The target was YoeB, a bacterial toxin that cleaves mRNA. Its binding site combined an exposed, largely hydrophobic strand surface, nearby acidic residues and a polar loop. All structures and binding outcomes described here were computed, and none came from an assay.

Target sequence: MQTKIIQWDFDAWEDYLYWQTQDKKMLKKINQLVKDISRNPFEGIGKPEPLKGNLTGFWSRRIDGEHRLVYAVEDDKVLIFSCKGHYDD

Starting antibody Fv: VH: QVQLVQSGAEVKKPGASVKVSCKGSGYTDTRASTHWVRQAPGQRLEWIGEIYHYFILPKYNQKFKGRVTLTVDISASTAYMELSSLRSEDTAVYYCARASLDKPRSIADIWGQGTLVTVSS VL: DVVMTQSPLSLPVTPGEPASISCRSSQSLLDSHGNSYVNWYLQKPGQSPQLLIYGDSNRASGVPDRFSGSGSGTDFTLKISRVEAEDVGVYYCMQDYHVQRTFGQGTKVEIK

Binder residues carry HC (heavy chain) or LC (light chain), and unprefixed residues belong to YoeB. Numbering is sequential along each chain.

The first mutant combined HC Y54V and HC P104Q and was predicted to outperform the starting design. The tyrosine had only grazed D9, whereas valine packed against D9 and F81, suggesting that a compact side chain fitted better. HC position 104 made no steady contact before or after. Neither mutation was tested alone, and both were carried forward.

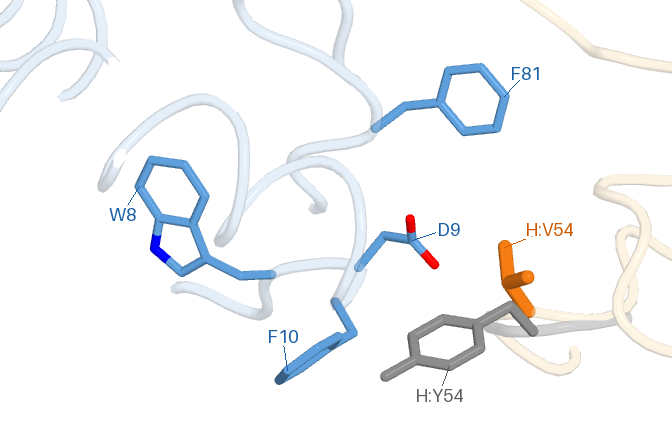
HC Y54V beside D9 and F81, with the old side chain gray, the new one orange and target residues blue. Throughout, dashed lines are the polar contacts of just the one model drawn; the text goes by what most predictions agree on, which may be fewer bonds.

In the HC F55T mutant, the predicted interaction was far weaker than in the best design so far. The phenylalanine had lain against Q7, D9, F58, L79 and F81, and with threonine no reliable pose emerged. A small polar side chain probably could not cover this broad patch.

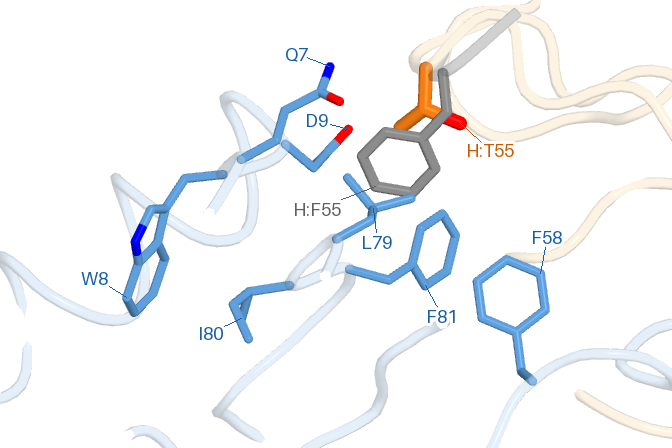
HC F55T with Q7, D9, F58, L79 and F81.

With HC K103T and LC Y37D together, predicted binding was impaired. The lysine had hydrogen-bonded to S82 and the K84 backbone and rested on Y87, while threonine merely brushed N54. The aspartate kept the tyrosine's contact with K52 but exchanged packing on G53 for a hydrogen bond to its backbone. A new salt bridge from LC D31 to K52 evidently did not compensate, and the loss could not be assigned to either mutation.

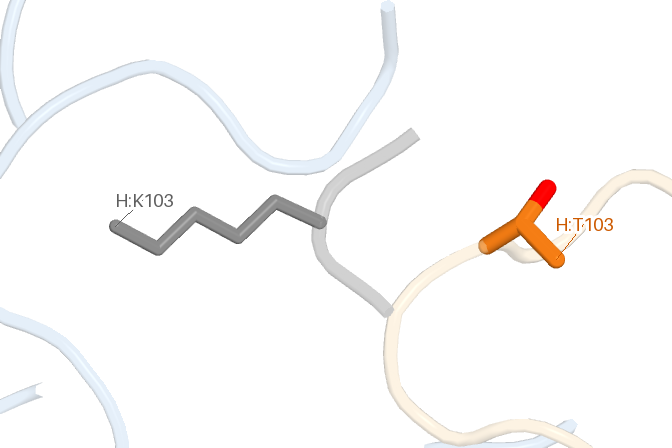
HC K103T, with the old binder overlaid on the new pose and no target residue near enough to draw.

LC Y97L left the modelled hold on YoeB looser. Leucine still packed against K52, but the backbone hydrogen bond to that residue disappeared, as did the one from LC D96 to T56. Although HC Y52 gained a bond to the N54 backbone, the light-chain loop may have been less well seated.

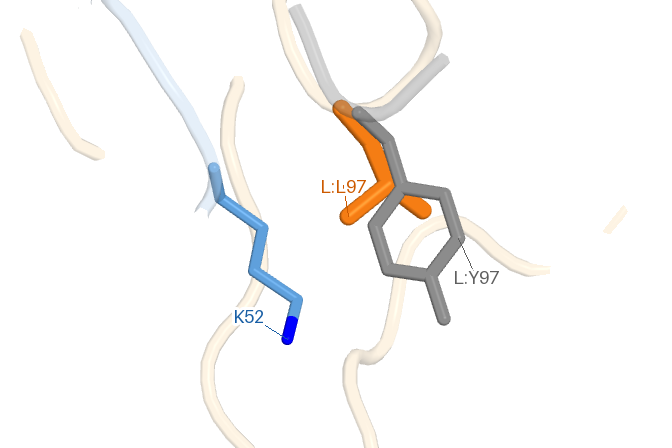
LC Y97L next to K52.

Against HC R31F, the best design so far was predicted to be much the better binder. The arginine had formed salt bridges with D9 and D11, packed against D11 and F81, and hydrogen-bonded to the F81 backbone. Phenylalanine offers neither charge nor a side-chain hydrogen-bond donor, which may explain why the mutant could not be placed with confidence.

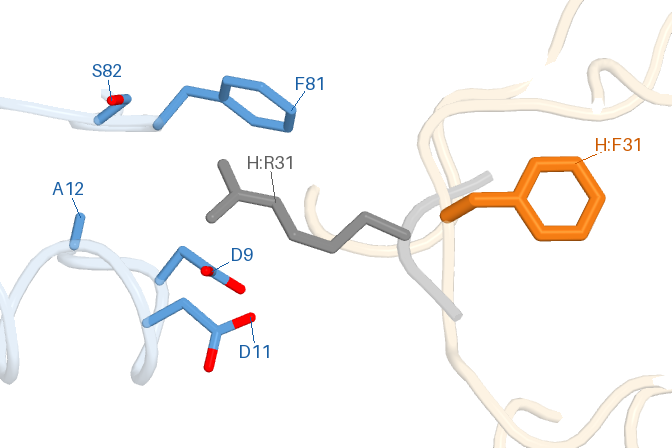
HC R31F overlaid on the earlier pose, near D9, D11 and F81.

In the HC L101E mutant, the computed interaction was greatly weakened. Leucine had nestled against N54, L55 and F81, with its backbone bonded to Y87. The mutant had no dependable pose, plausibly because burying a carboxylate among hydrophobic residues is costly.

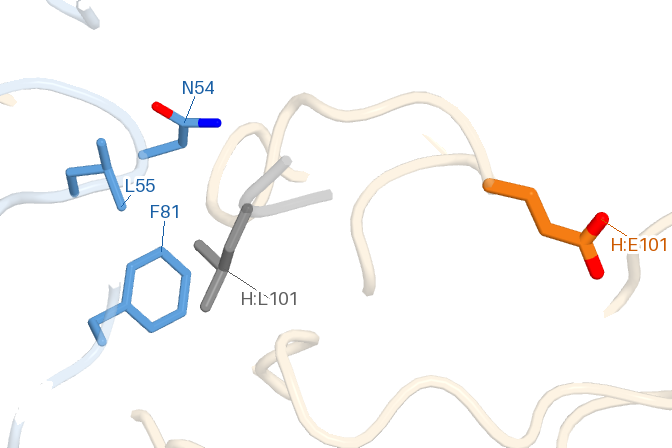
HC L101E overlaid on the earlier pose, near N54, L55 and F81.

Under HC F55I plus HC K103H, predicted binding was severely impaired. Isoleucine reached L79 and F81 but no longer Q7, D9 or F58. Histidine lost the lysine's hydrogen bonds and only skimmed L55, Y87 and D89, and the pose shifted. The reduced coverage suggested a need for the aromatic ring, though either mutation could have contributed.

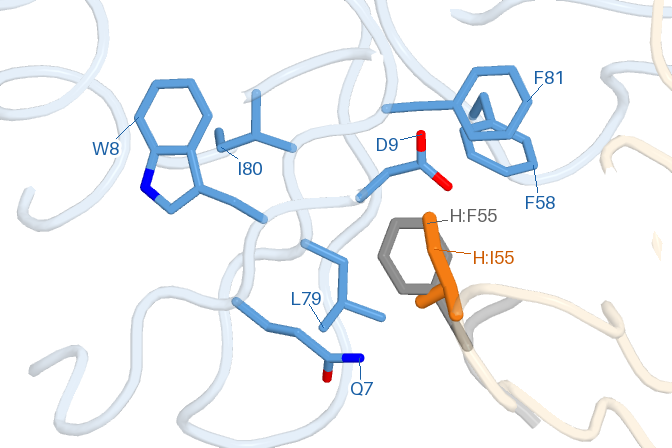
HC F55I with Q7, D9, F58, L79 and F81.

HC R31D loosened the predicted hold on the target. The arginine's salt bridges and F81 contacts gave way to a negative charge close to D11, where repulsion would be expected. The contacts did not explain why this cost less than phenylalanine had.

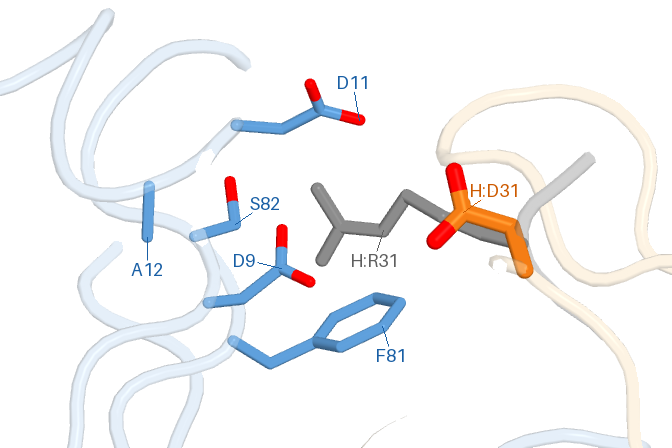
HC R31D beside D9, D11 and F81.

The mutant carrying HC K103F and HC R105L was predicted to match the best design so far and was not kept. Phenylalanine gave up the bonds to S82 and K84 but packed against H86 and Y87. Leucine lost the arginine's marginal contact with D88, while LC N35 gained a hydrogen bond to the D89 backbone. These gains and losses may have cancelled.

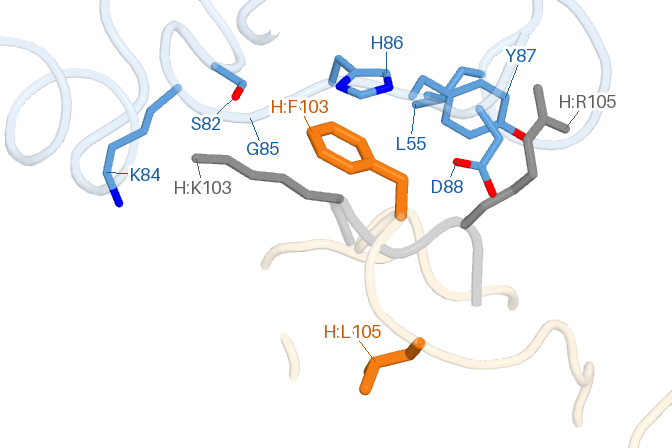
HC K103F and HC R105L with S82, K84, H86, Y87 and D88.

In the HC L101Y mutant, the modelled interaction was weakened. Tyrosine retained L55 and F81 and packed against Y87, but lost the N54 contact and the backbone bond to Y87. LC Y37 also came away from G53. The site seemed to tolerate a bulky ring better than a charge, while fitting leucine better than either.

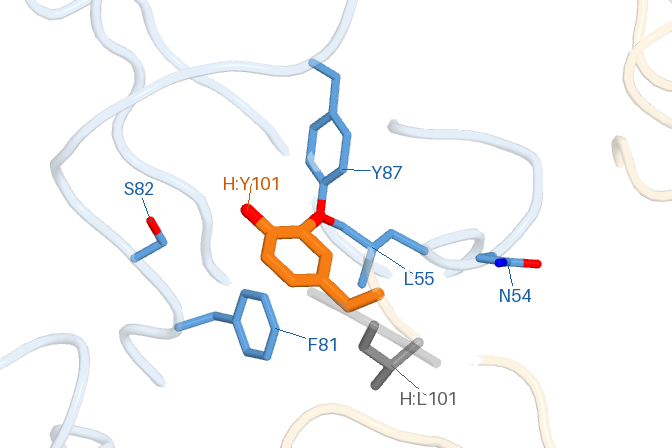
HC L101Y among N54, L55, F81 and Y87.

Predicted binding under HC R31T was strongly impaired. No trustworthy pose was obtained, and threonine, short and neutral, presumably could not replace the arginine's pairing with D9 and D11.

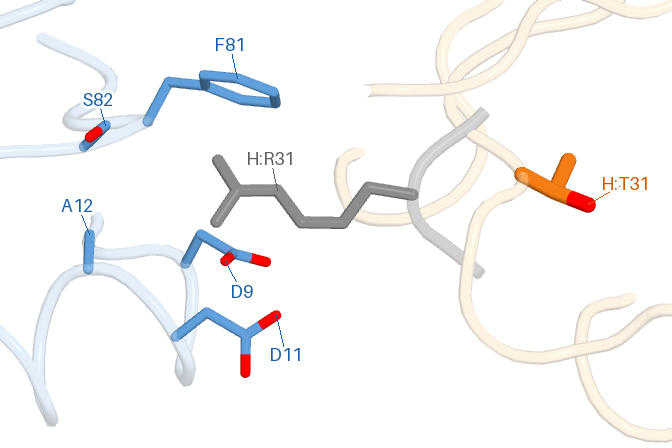
HC R31T overlaid on the earlier pose, near D9, D11 and F81.

HC R31N left the computed hold far looser. Asparagine can donate hydrogen bonds, yet the pose was again uncertain. Polarity alone therefore seemed no substitute for the reach and positive charge of arginine.

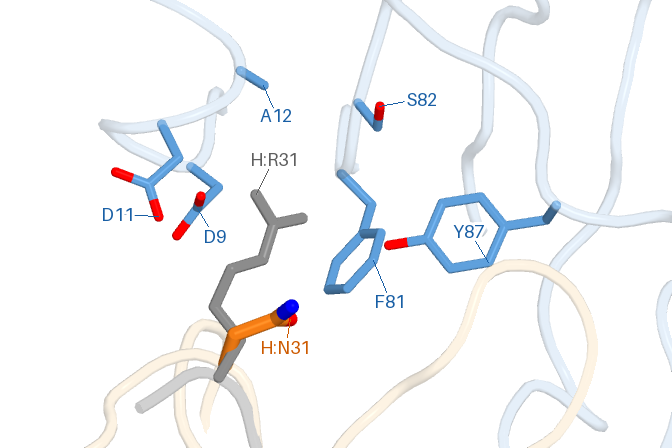
HC R31N overlaid on the earlier pose, near D9, D11 and F81.

HC I107G was predicted to outperform the best design so far by a wide margin. Isoleucine had packed against N54, whereas glycine hydrogen-bonded to it through the backbone, and neighboring HC S106 gained a bond to N54 too. Removing the branched side chain probably gave the loop room or flexibility to meet this polar residue. The mutation was carried forward.

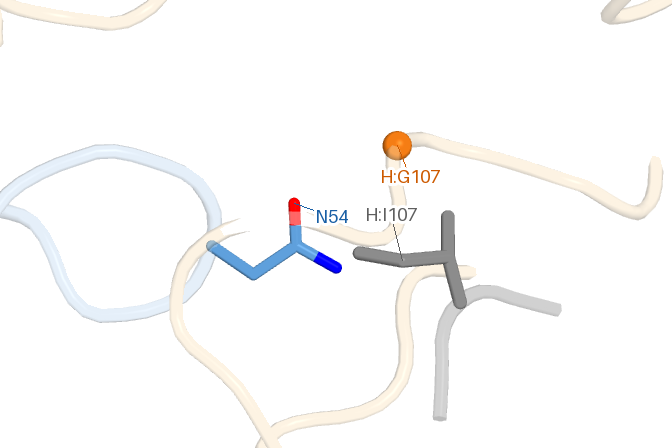
HC I107G beside N54, with the old binder overlaid on the new pose.

In the HC Y52V mutant, the predicted interaction was strengthened, and this mutation was also retained. Valine kept the packing against F58 but lost the tyrosine's hydrogen bond to the T56 backbone, and HC Q104 lost contact with Y87. A smaller side chain may have eased the fit, but the contacts alone did not explain the gain.

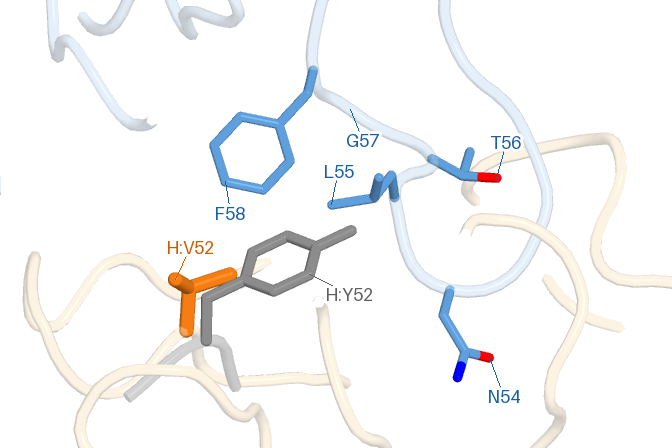
HC Y52V near T56 and F58.

With HC R31S and LC D96Y, modelled binding was impaired. Serine kept none of the arginine's contacts, and tyrosine preserved the aspartate's contacts with G53 but not its backbone bond to T56. A backbone bond to N54 passed from HC G107 to HC S106, while HC K103 gained packing against D88 and HC Q104 against Y87. Loss of the arginine was a likely contributor, although the two mutations were not separated.

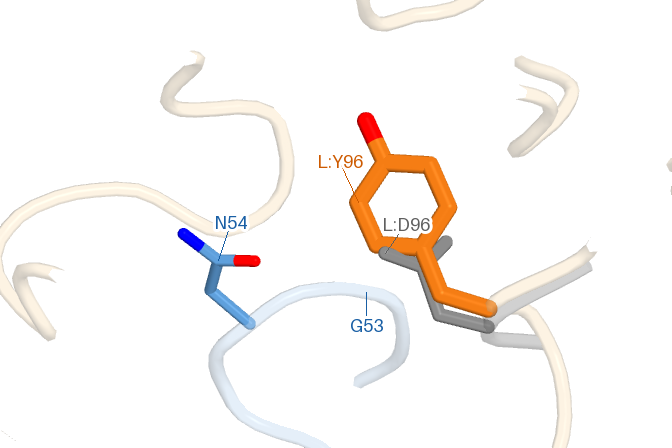
LC D96Y beside G53 and N54.

HC F55N left the predicted hold much looser. Asparagine made no lasting contact with the patch that phenylalanine had covered. HC V54 also lost D9, HC L57 lost L79, and HC K59 lost its salt bridge to E74, suggesting that the ring anchored the surrounding loop.

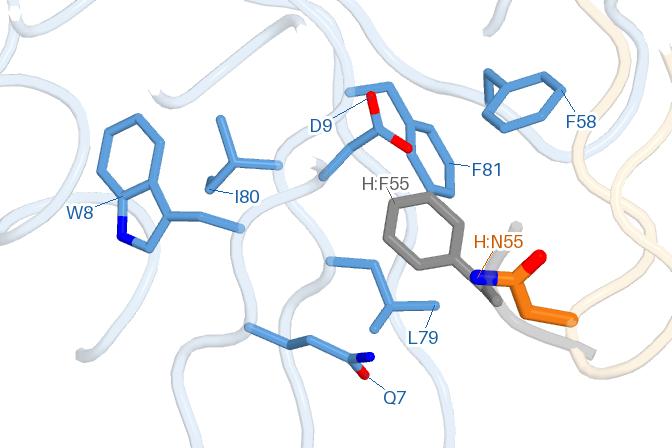
HC F55N with Q7, D9, F58, L79 and F81.

HC S106Y was predicted to bind about as well as the best design so far and was not adopted. The serine's hydrogen bond to N54 became a glancing contact, and the salt bridge from HC K59 to E74 was lost. Neither interaction appeared essential here.

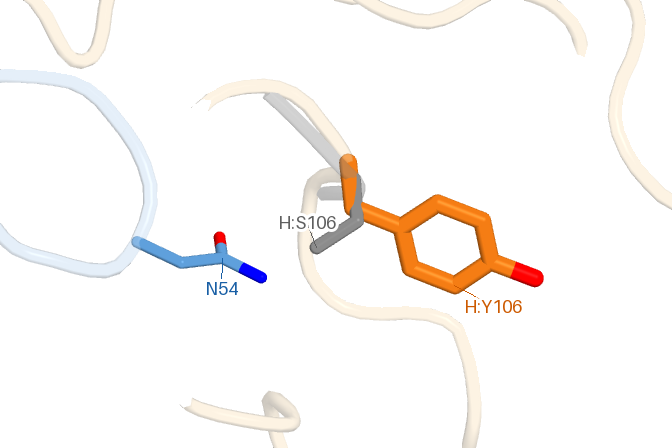
HC S106Y next to N54.

The best design overall carried HC Y52V, HC Y54V, HC P104Q and HC I107G. It had a confidently modelled interface and was predicted to bind far better than the start.

Final sequence: VH: QVQLVQSGAEVKKPGASVKVSCKGSGYTDTRASTHWVRQAPGQRLEWIGEIVHVFILPKYNQKFKGRVTLTVDISASTAYMELSSLRSEDTAVYYCARASLDKQRSGADIWGQGTLVTVSS VL: DVVMTQSPLSLPVTPGEPASISCRSSQSLLDSHGNSYVNWYLQKPGQSPQLLIYGDSNRASGVPDRFSGSGSGTDFTLKISRVEAEDVGVYYCMQDYHVQRTFGQGTKVEIK

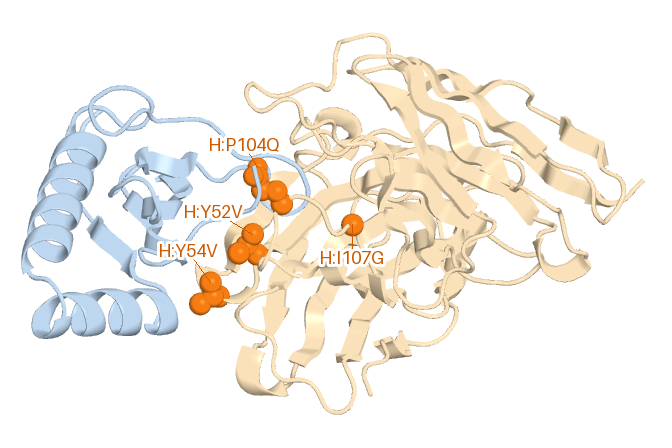
The final complex, with YoeB pale blue, the binder pale orange and side chains that differ from the start as orange spheres.

The predictions favored a binder anchored by arginine at HC 31 against D9 and D11, phenylalanine at HC 55 across F58, L79 and F81, and leucine at HC 101 against L55 and F81. Around these they favored small residues: glycine at HC 107, whose backbone bonded to N54, and valine at HC 52. Valine at HC 54 and glutamine at HC 104 were favored as a pair, with the glutamine contacting L51, K52, N54 and L55 in the final model. Tyrosine was preferred to leucine at LC 97, beside K52, whereas HC 106 tolerated a larger residue. The changes to avoid, by these predictions, were neutral or acidic residues at HC 31, smaller nonaromatic ones at HC 55, negative charge or extra bulk at HC 101, and a bulky branched side chain at HC 107.